# Reshaping a minibinder against a ferric uptake regulation protein

The surface this binder covers is a stretch of short helices and their neighbouring loops on the ferric uptake regulation protein from Myxococcia. It mixes charged side chains with tyrosines, threonines and exposed backbone. Our 63-residue minibinder lies across it with two helices and two loop segments.

Target sequence: MAHEAELKALTGYLEKNHLKQTKQRELILHSFLAANRHLTSEDLYQTVREEYPNIGYTTVYRTMKLLVEAGLAAERHFDDGITRYEVEQGHHDHLVCIECGKIQEFGSSEIEEIQNEIARRHSFRIKRHRHELYGHCSSCQDEAP

Starting binder: QERPPRPPLSKAEQLLFERFMERQIEEIRRRLGYGRSPYSDDAAPLDRELDREFEARLRARRA

Co-folded model of the target and the binder:
Amino acid sequence: MAHEAELKALTGYLEKNHLKQTKQRELILHSFLAANRHLTSEDLYQTVREEYPNIGYTTVYRTMKLLVEAGLAAERHFDDGITRYEVEQGHHDHLVCIECGKIQEFGSSEIEEIQNEIARRHSFRIKRHRHELYGHCSSCQDEAP
Amino acid sequence: QERPPRPPLSKAEQLLFERFMERQIEEIRRRLGYGRSPYSDDAAPLDRELDREFEARLRARRA
Repeated sequence: MAHEAELKALTGYLEKNHLKQTKQRELILHSFLAANRHLTSEDLYQTVREEYPNIGYTTVYRTMKLLVEAGLAAERHFDDGITRYEVEQGHHDHLVCIECGKIQEFGSSEIEEIQNEIARRHSFRIKRHRHELYGHCSSCQDEAP
Repeated sequence: QERPPRPPLSKAEQLLFERFMERQIEEIRRRLGYGRSPYSDDAAPLDRELDREFEARLRARRA
């Protein structure tokens, strides 16, 4: 069954927020994940209507915004001003080599726990985070800074 | 009931739609309060009316 984990994540988000899971939302999610590329709402609408001709454009648009809220999609904005969506791949924490520019992605549950504890102390709800750690990769460590 | 296919929106038309929706979403947000998602099921009954309104604007622009 393709995309069961993502569907389960969407369903959990909807239940937590007192929203209903609908066939329209499931179809839109499936079509978005299957495409696996940067899509506009128009691109997705044209794809979804092939299987569900009565789908409304507003429904597709709102569902994509809901997927962003749920952490399943990320928004990208290019020079043309049109919103594009891509599959959210999890954390975007980076180790950046300041000498050669190499970027390595990382994730840590320990960092998440610390962030959540800090937020609790300050009565703050974290929606998302990004860490960029700047230093030298192994190749560049052999050279004197 | 099936809806007839429409030609794909141009980039200008997609921007028109996004501006249209931004205004509608902000109005929905005011009515629901900032603690609720404007994409909630409480806003869903408006979708057909919003589609009809945008389609009318699109037809007028394309005419």

Every structure and reported effect here is computed, not measured. Each variant is compared with the parent sequence, meaning the best design so far. Mutations always belong to the binder.

## R3E

The R3E variant's predicted affinity seems the same as the parent's. In the binder's opening loop, R3 makes backbone hydrogen bonds with target R49 and N54. Glutamate has no steady contact, suggesting those bonds add little.

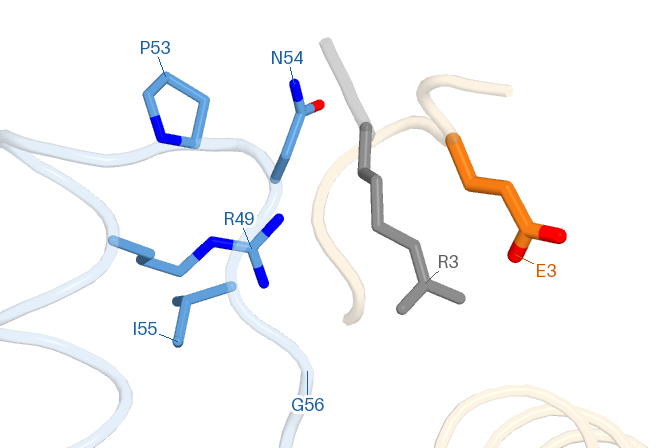
R3E near target R49 and N54, with the old side chain gray, the new one orange and target residues blue. Each close-up shows one of several predicted models, with close polar atoms joined by dashes; some don't hold up in repeat predictions, and the text doesn't count them.

## L15K

With L15K, the binder is predicted to perform like the parent. L15, in the first helix, rests against target G81 and I82, while lysine only grazes that loop. The lost packing appears tolerable, and the parent stays.

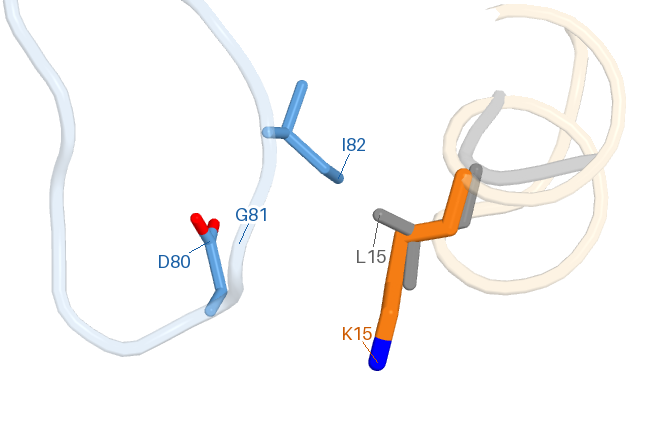
L15K beside target D80, G81 and I82.

## R3M, P5E and K11P

For R3M, P5E and K11P together, predicted affinity stays level. Neither new residue in the opening loop holds a contact. Proline at the start of the first helix gives up K11's salt bridge to target D80, which therefore looks dispensable.

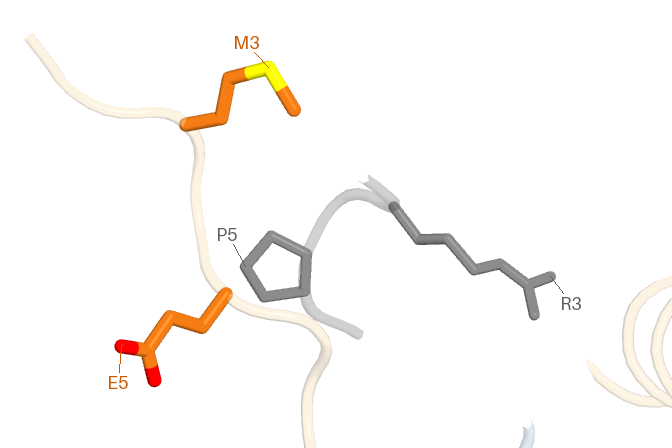
R3M and P5E, with the old binder overlaid on the new pose and no target residue close enough to draw.

## L9F, Q14M and D51F

Combining L9F, Q14M and D51F gives a far looser binder in the prediction. Binder F9 and M14 keep their predecessors' contacts around target E42. In the second helix, however, D51 hydrogen bonds to the target's T58 side chain and the backbone of Y57 and T58, which phenylalanine cannot do. That is the likeliest cause, though no variant isolates it.

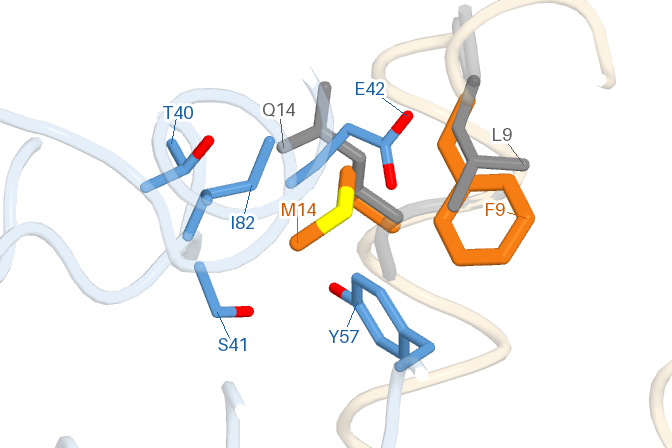
L9F and Q14M near target E42, Y57 and I82.

## Q1F, F17W and Y39N

The variant with Q1F, F17W and Y39N appears to have lower predicted affinity. Position 1 hardly engages the target either way. Tryptophan at 17 keeps target Y57 but loses Y61, and the small asparagine in the binder's middle loop gives up Y39's packing against target K65, L66 and E69. Either loss could matter.

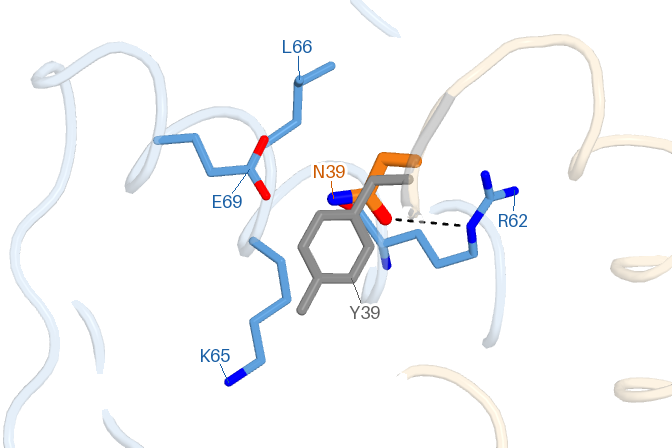
Y39N beside target R62, K65, L66 and E69.

## E2R

Tested alone, E2R is predicted to match the parent. Binder E2 leans on target P53, whereas arginine finds no lasting partner. This end of the chain seems indifferent to the charge reversal.

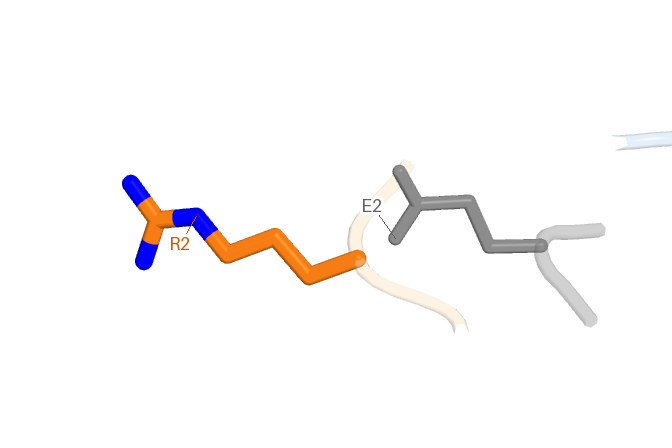
E2R, with the old binder overlaid on the new pose and no target residue within drawing range.

## Y39F

For Y39F, computed affinity holds steady. The ring still lies against target R62, K65, L66 and E69, although a backbone hydrogen bond to R62 disappears. The tyrosine hydroxyl appears optional in this parent.

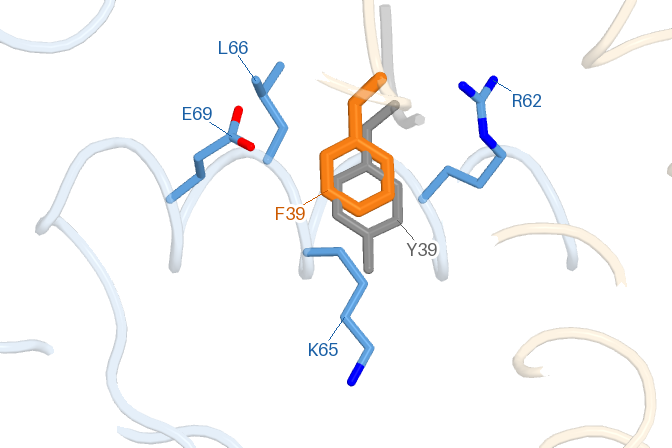
Y39F against target R62, K65, L66 and E69.

## E2N, K11R and L15S

Next come E2N, K11R and L15S, yielding a binder predicted to be as tight as the parent. Asparagine lets go of target P53. Arginine keeps the salt bridge to target D80 but approaches the like-charged R84, and serine trades leucine's packing for a hydrogen bond to D80's backbone. The starting design remains the parent.

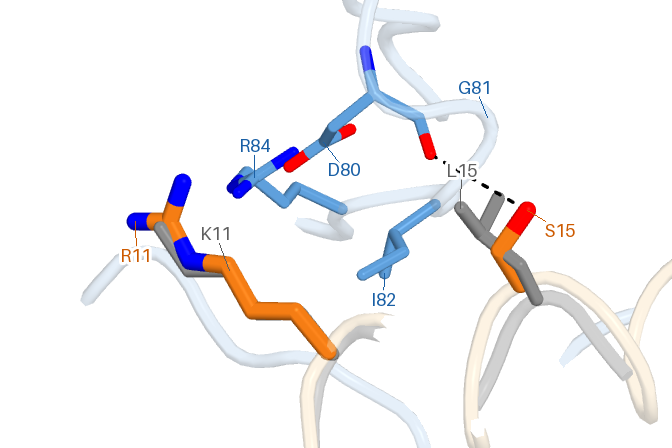
K11R and L15S near target D80, G81, I82 and R84.

## R3Y

The R3Y variant's predicted affinity comes out higher than the parent's. Tyrosine keeps the backbone hydrogen bond to target R49 and, in place of the bond to N54, packs along N54, I55 and G56. Glycine leaves backbone exposed, so a flat ring can plausibly settle where arginine, glutamate and methionine do not. R3Y joins the parent sequence.

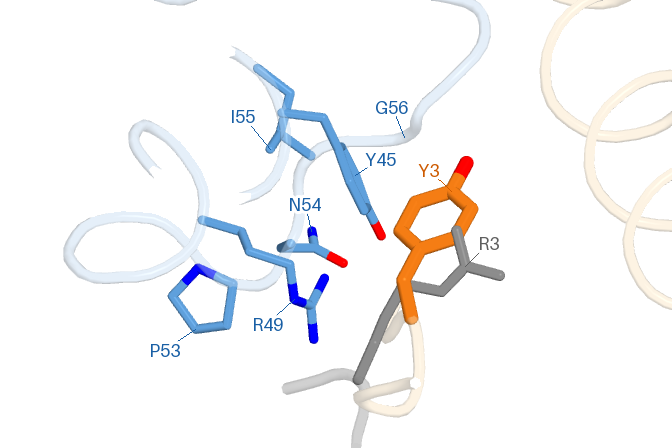
R3Y beside target R49, N54, I55 and G56.

## R6N

With R6N, the binder is predicted to underperform the new parent. R6, also in the opening loop, forms a salt bridge with target E42 and packs against Y45. Asparagine still reaches Y45, adding a hydrogen bond, but loses the bridge. Binder Y3 also sheds much of its contact, suggesting that R6 steadies the loop.

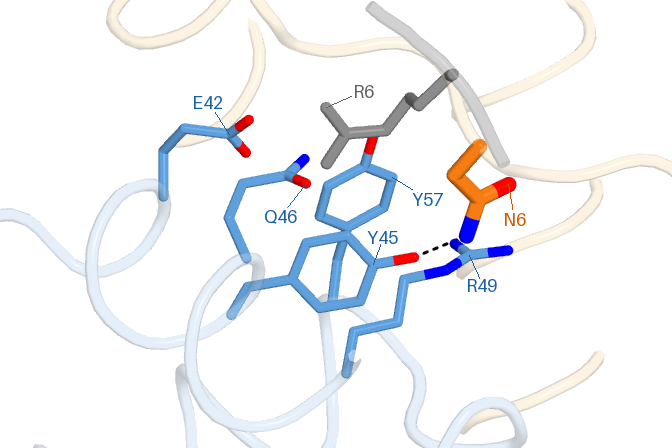
R6N near target E42 and Y45.

## R6L, F17M and E18L

For R6L, F17M and E18L together, predicted affinity falls sharply. The variant cannot be placed reliably on the target, so its contacts are unknown. The mutations remove the charge that pairs with target E42, a ring from the first helix, and the carboxylate that hydrogen bonds to target T83. Their individual costs cannot be separated.

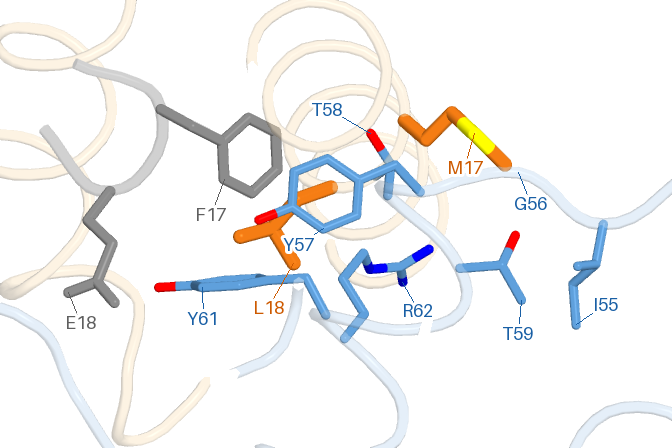
F17M and E18L, overlaid on the earlier design's pose, near target Y57, T58 and Y61.

## R6Y

Trying R6Y produces a looser binder in the prediction. Tyrosine packs against target Y57, abandoning both E42 and Y45. As with asparagine, a neutral side chain seems a poor substitute for arginine's salt bridge.

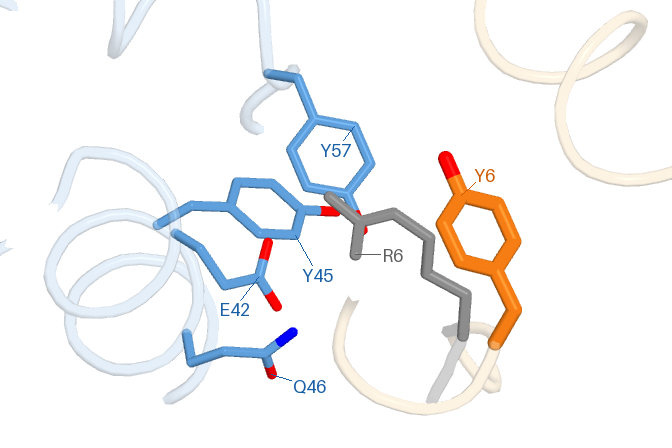
R6Y among target E42, Y45, Q46 and Y57.

## P38I and L50I

The variant with P38I and L50I appears to have higher predicted affinity. The direct contacts do not explain why: position 38 keeps its backbone hydrogen bond to target R62, and position 50 still packs against T58. Nearby, binder Y39 leaves R62 and gains target L19 and the L66 backbone, so the middle loop may sit better. Both mutations carry forward, with neither credited alone.

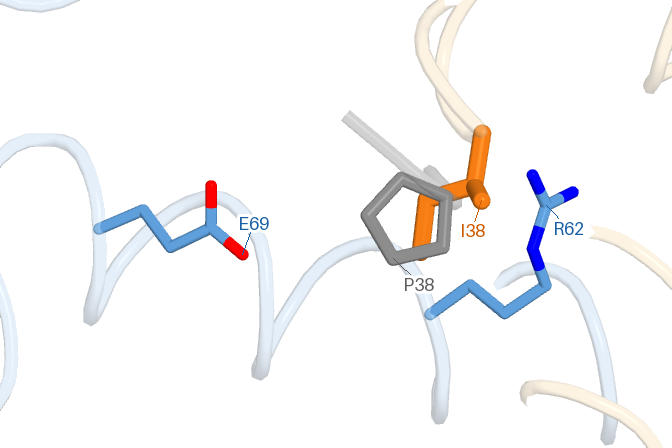
P38I near target R62 and E69.

## Y3F, Y34P and D42E

With Y3F, Y34P and D42E, the binder is predicted to outperform its parent. Phenylalanine preserves tyrosine's contacts with target R49, N54, I55 and G56. Binder positions 34 and 42 have no steady target contact before or after. Elsewhere, binder E22 gains a hydrogen bond and packing with target Y61, and Q14 regains target I82. The benefit may be indirect, and all three mutations enter the parent sequence.

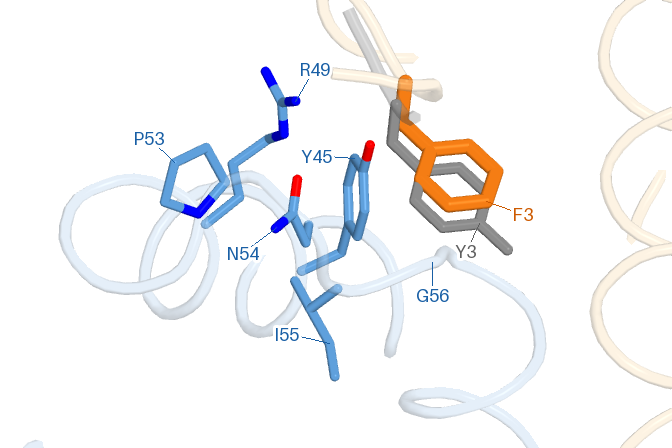
Y3F beside target R49, N54, I55 and G56.

## L15K and I28H

For L15K with I28H, predicted affinity drops. Lysine keeps target I82 but loses G81, while histidine gives up the packing of I28, in the first helix, against target R62. L15K was harmless in an earlier parent, so suspicion leans toward I28H, without proof.

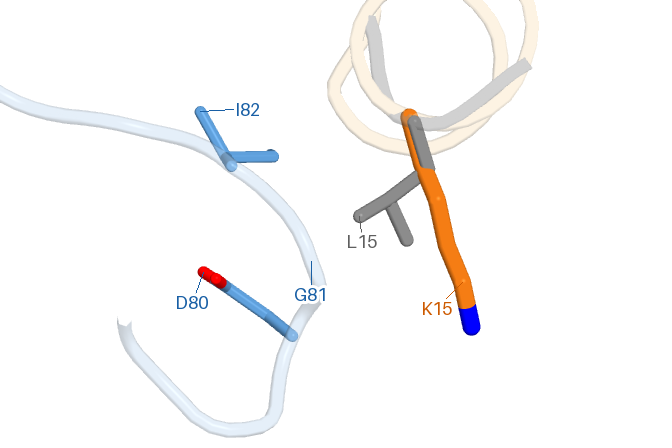
L15K near target D80, G81 and I82.

## P7E and K11P

Pairing P7E with K11P leaves the binder as tight as the parent, by prediction. Binder P7 only brushes target Q46, and glutamate has no steady contact. Proline at 11 loosens the packing on target I82, again with no apparent net cost. Neither mutation is kept.

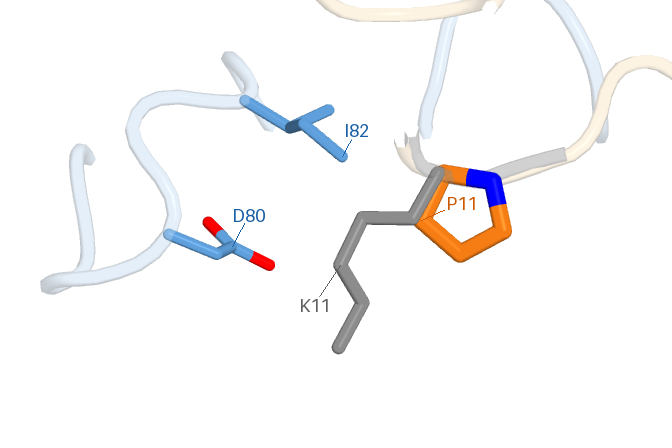
K11P near target D80 and I82.

## R6K, I28A and D47E

The variant with R6K, I28A and D47E seems to have lower predicted affinity. Despite its charge, lysine misses target E42, settling by Y45 and the like-charged R49, and binder F3 loses much of its hold. Alanine scarcely reaches target R62. Glutamate at 47 preserves the salt bridge to R62 and adds a hydrogen bond to target T59. The losses at 6 and 28 echo earlier variants, but neither is isolated here.

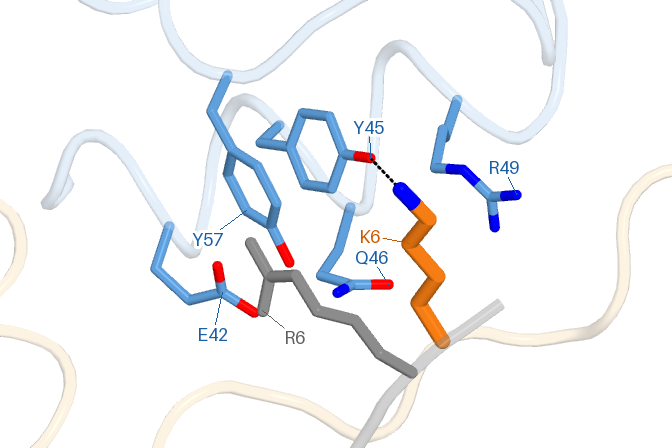
R6K among target E42, Y45 and R49.

## The resulting design

The best design comes from the Y3F, Y34P and D42E variant. Relative to the start, it carries R3F, Y34P, P38I, D42E and L50I. Its predicted binding is far better, and its interface is modelled with confidence.

Final binder: QEFPPRPPLSKAEQLLFERFMERQIEEIRRRLGPGRSIYSDEAAPLDREIDREFEARLRARRA

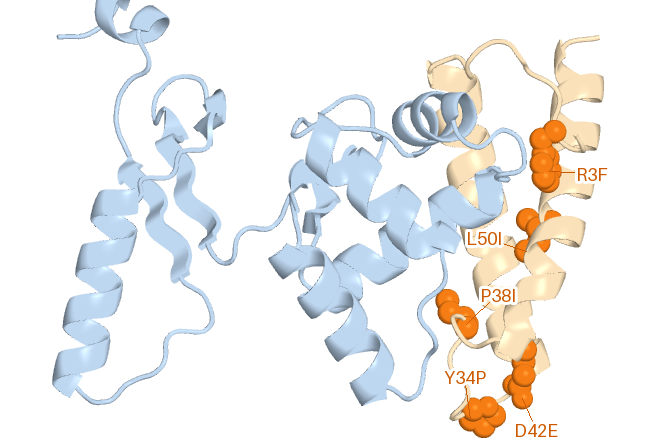
The final complex, with the target pale blue, the binder pale orange and side chains that differ from the start as orange spheres.

## What this target wants from a binder

The clearest preferences lie in the binder's opening loop. The predictions favor an aromatic ring at position 3, lying along target N54, I55 and G56, and arginine at 6, pairing with target E42 while packing on Y45. Every variant replacing that arginine fares worse, including the one with lysine.

Evidence from combined mutations is less direct. It favors keeping D51 to hydrogen bond with target Y57 and T58, E18 to engage target T83, isoleucine at 28 against target R62, and phenylalanine at 17. Position 39 appears to suit a ring across target K65, L66 and E69. Binder M21 and E22 cover target Y61, and an acid at 47 pairs with R62. The isoleucines at 38 and 50 are favored as a pair, and binder P34 and E42 only as a set with F3.

Binder positions 2, 5, 7, 11 and 15 look tolerant of the changes tried. Above all, the predictions argue against replacing R6 and, more tentatively, against swapping the hydrogen-bonding acids at 18 and 51 for hydrophobic side chains or shrinking the packing residues at 28 and 39.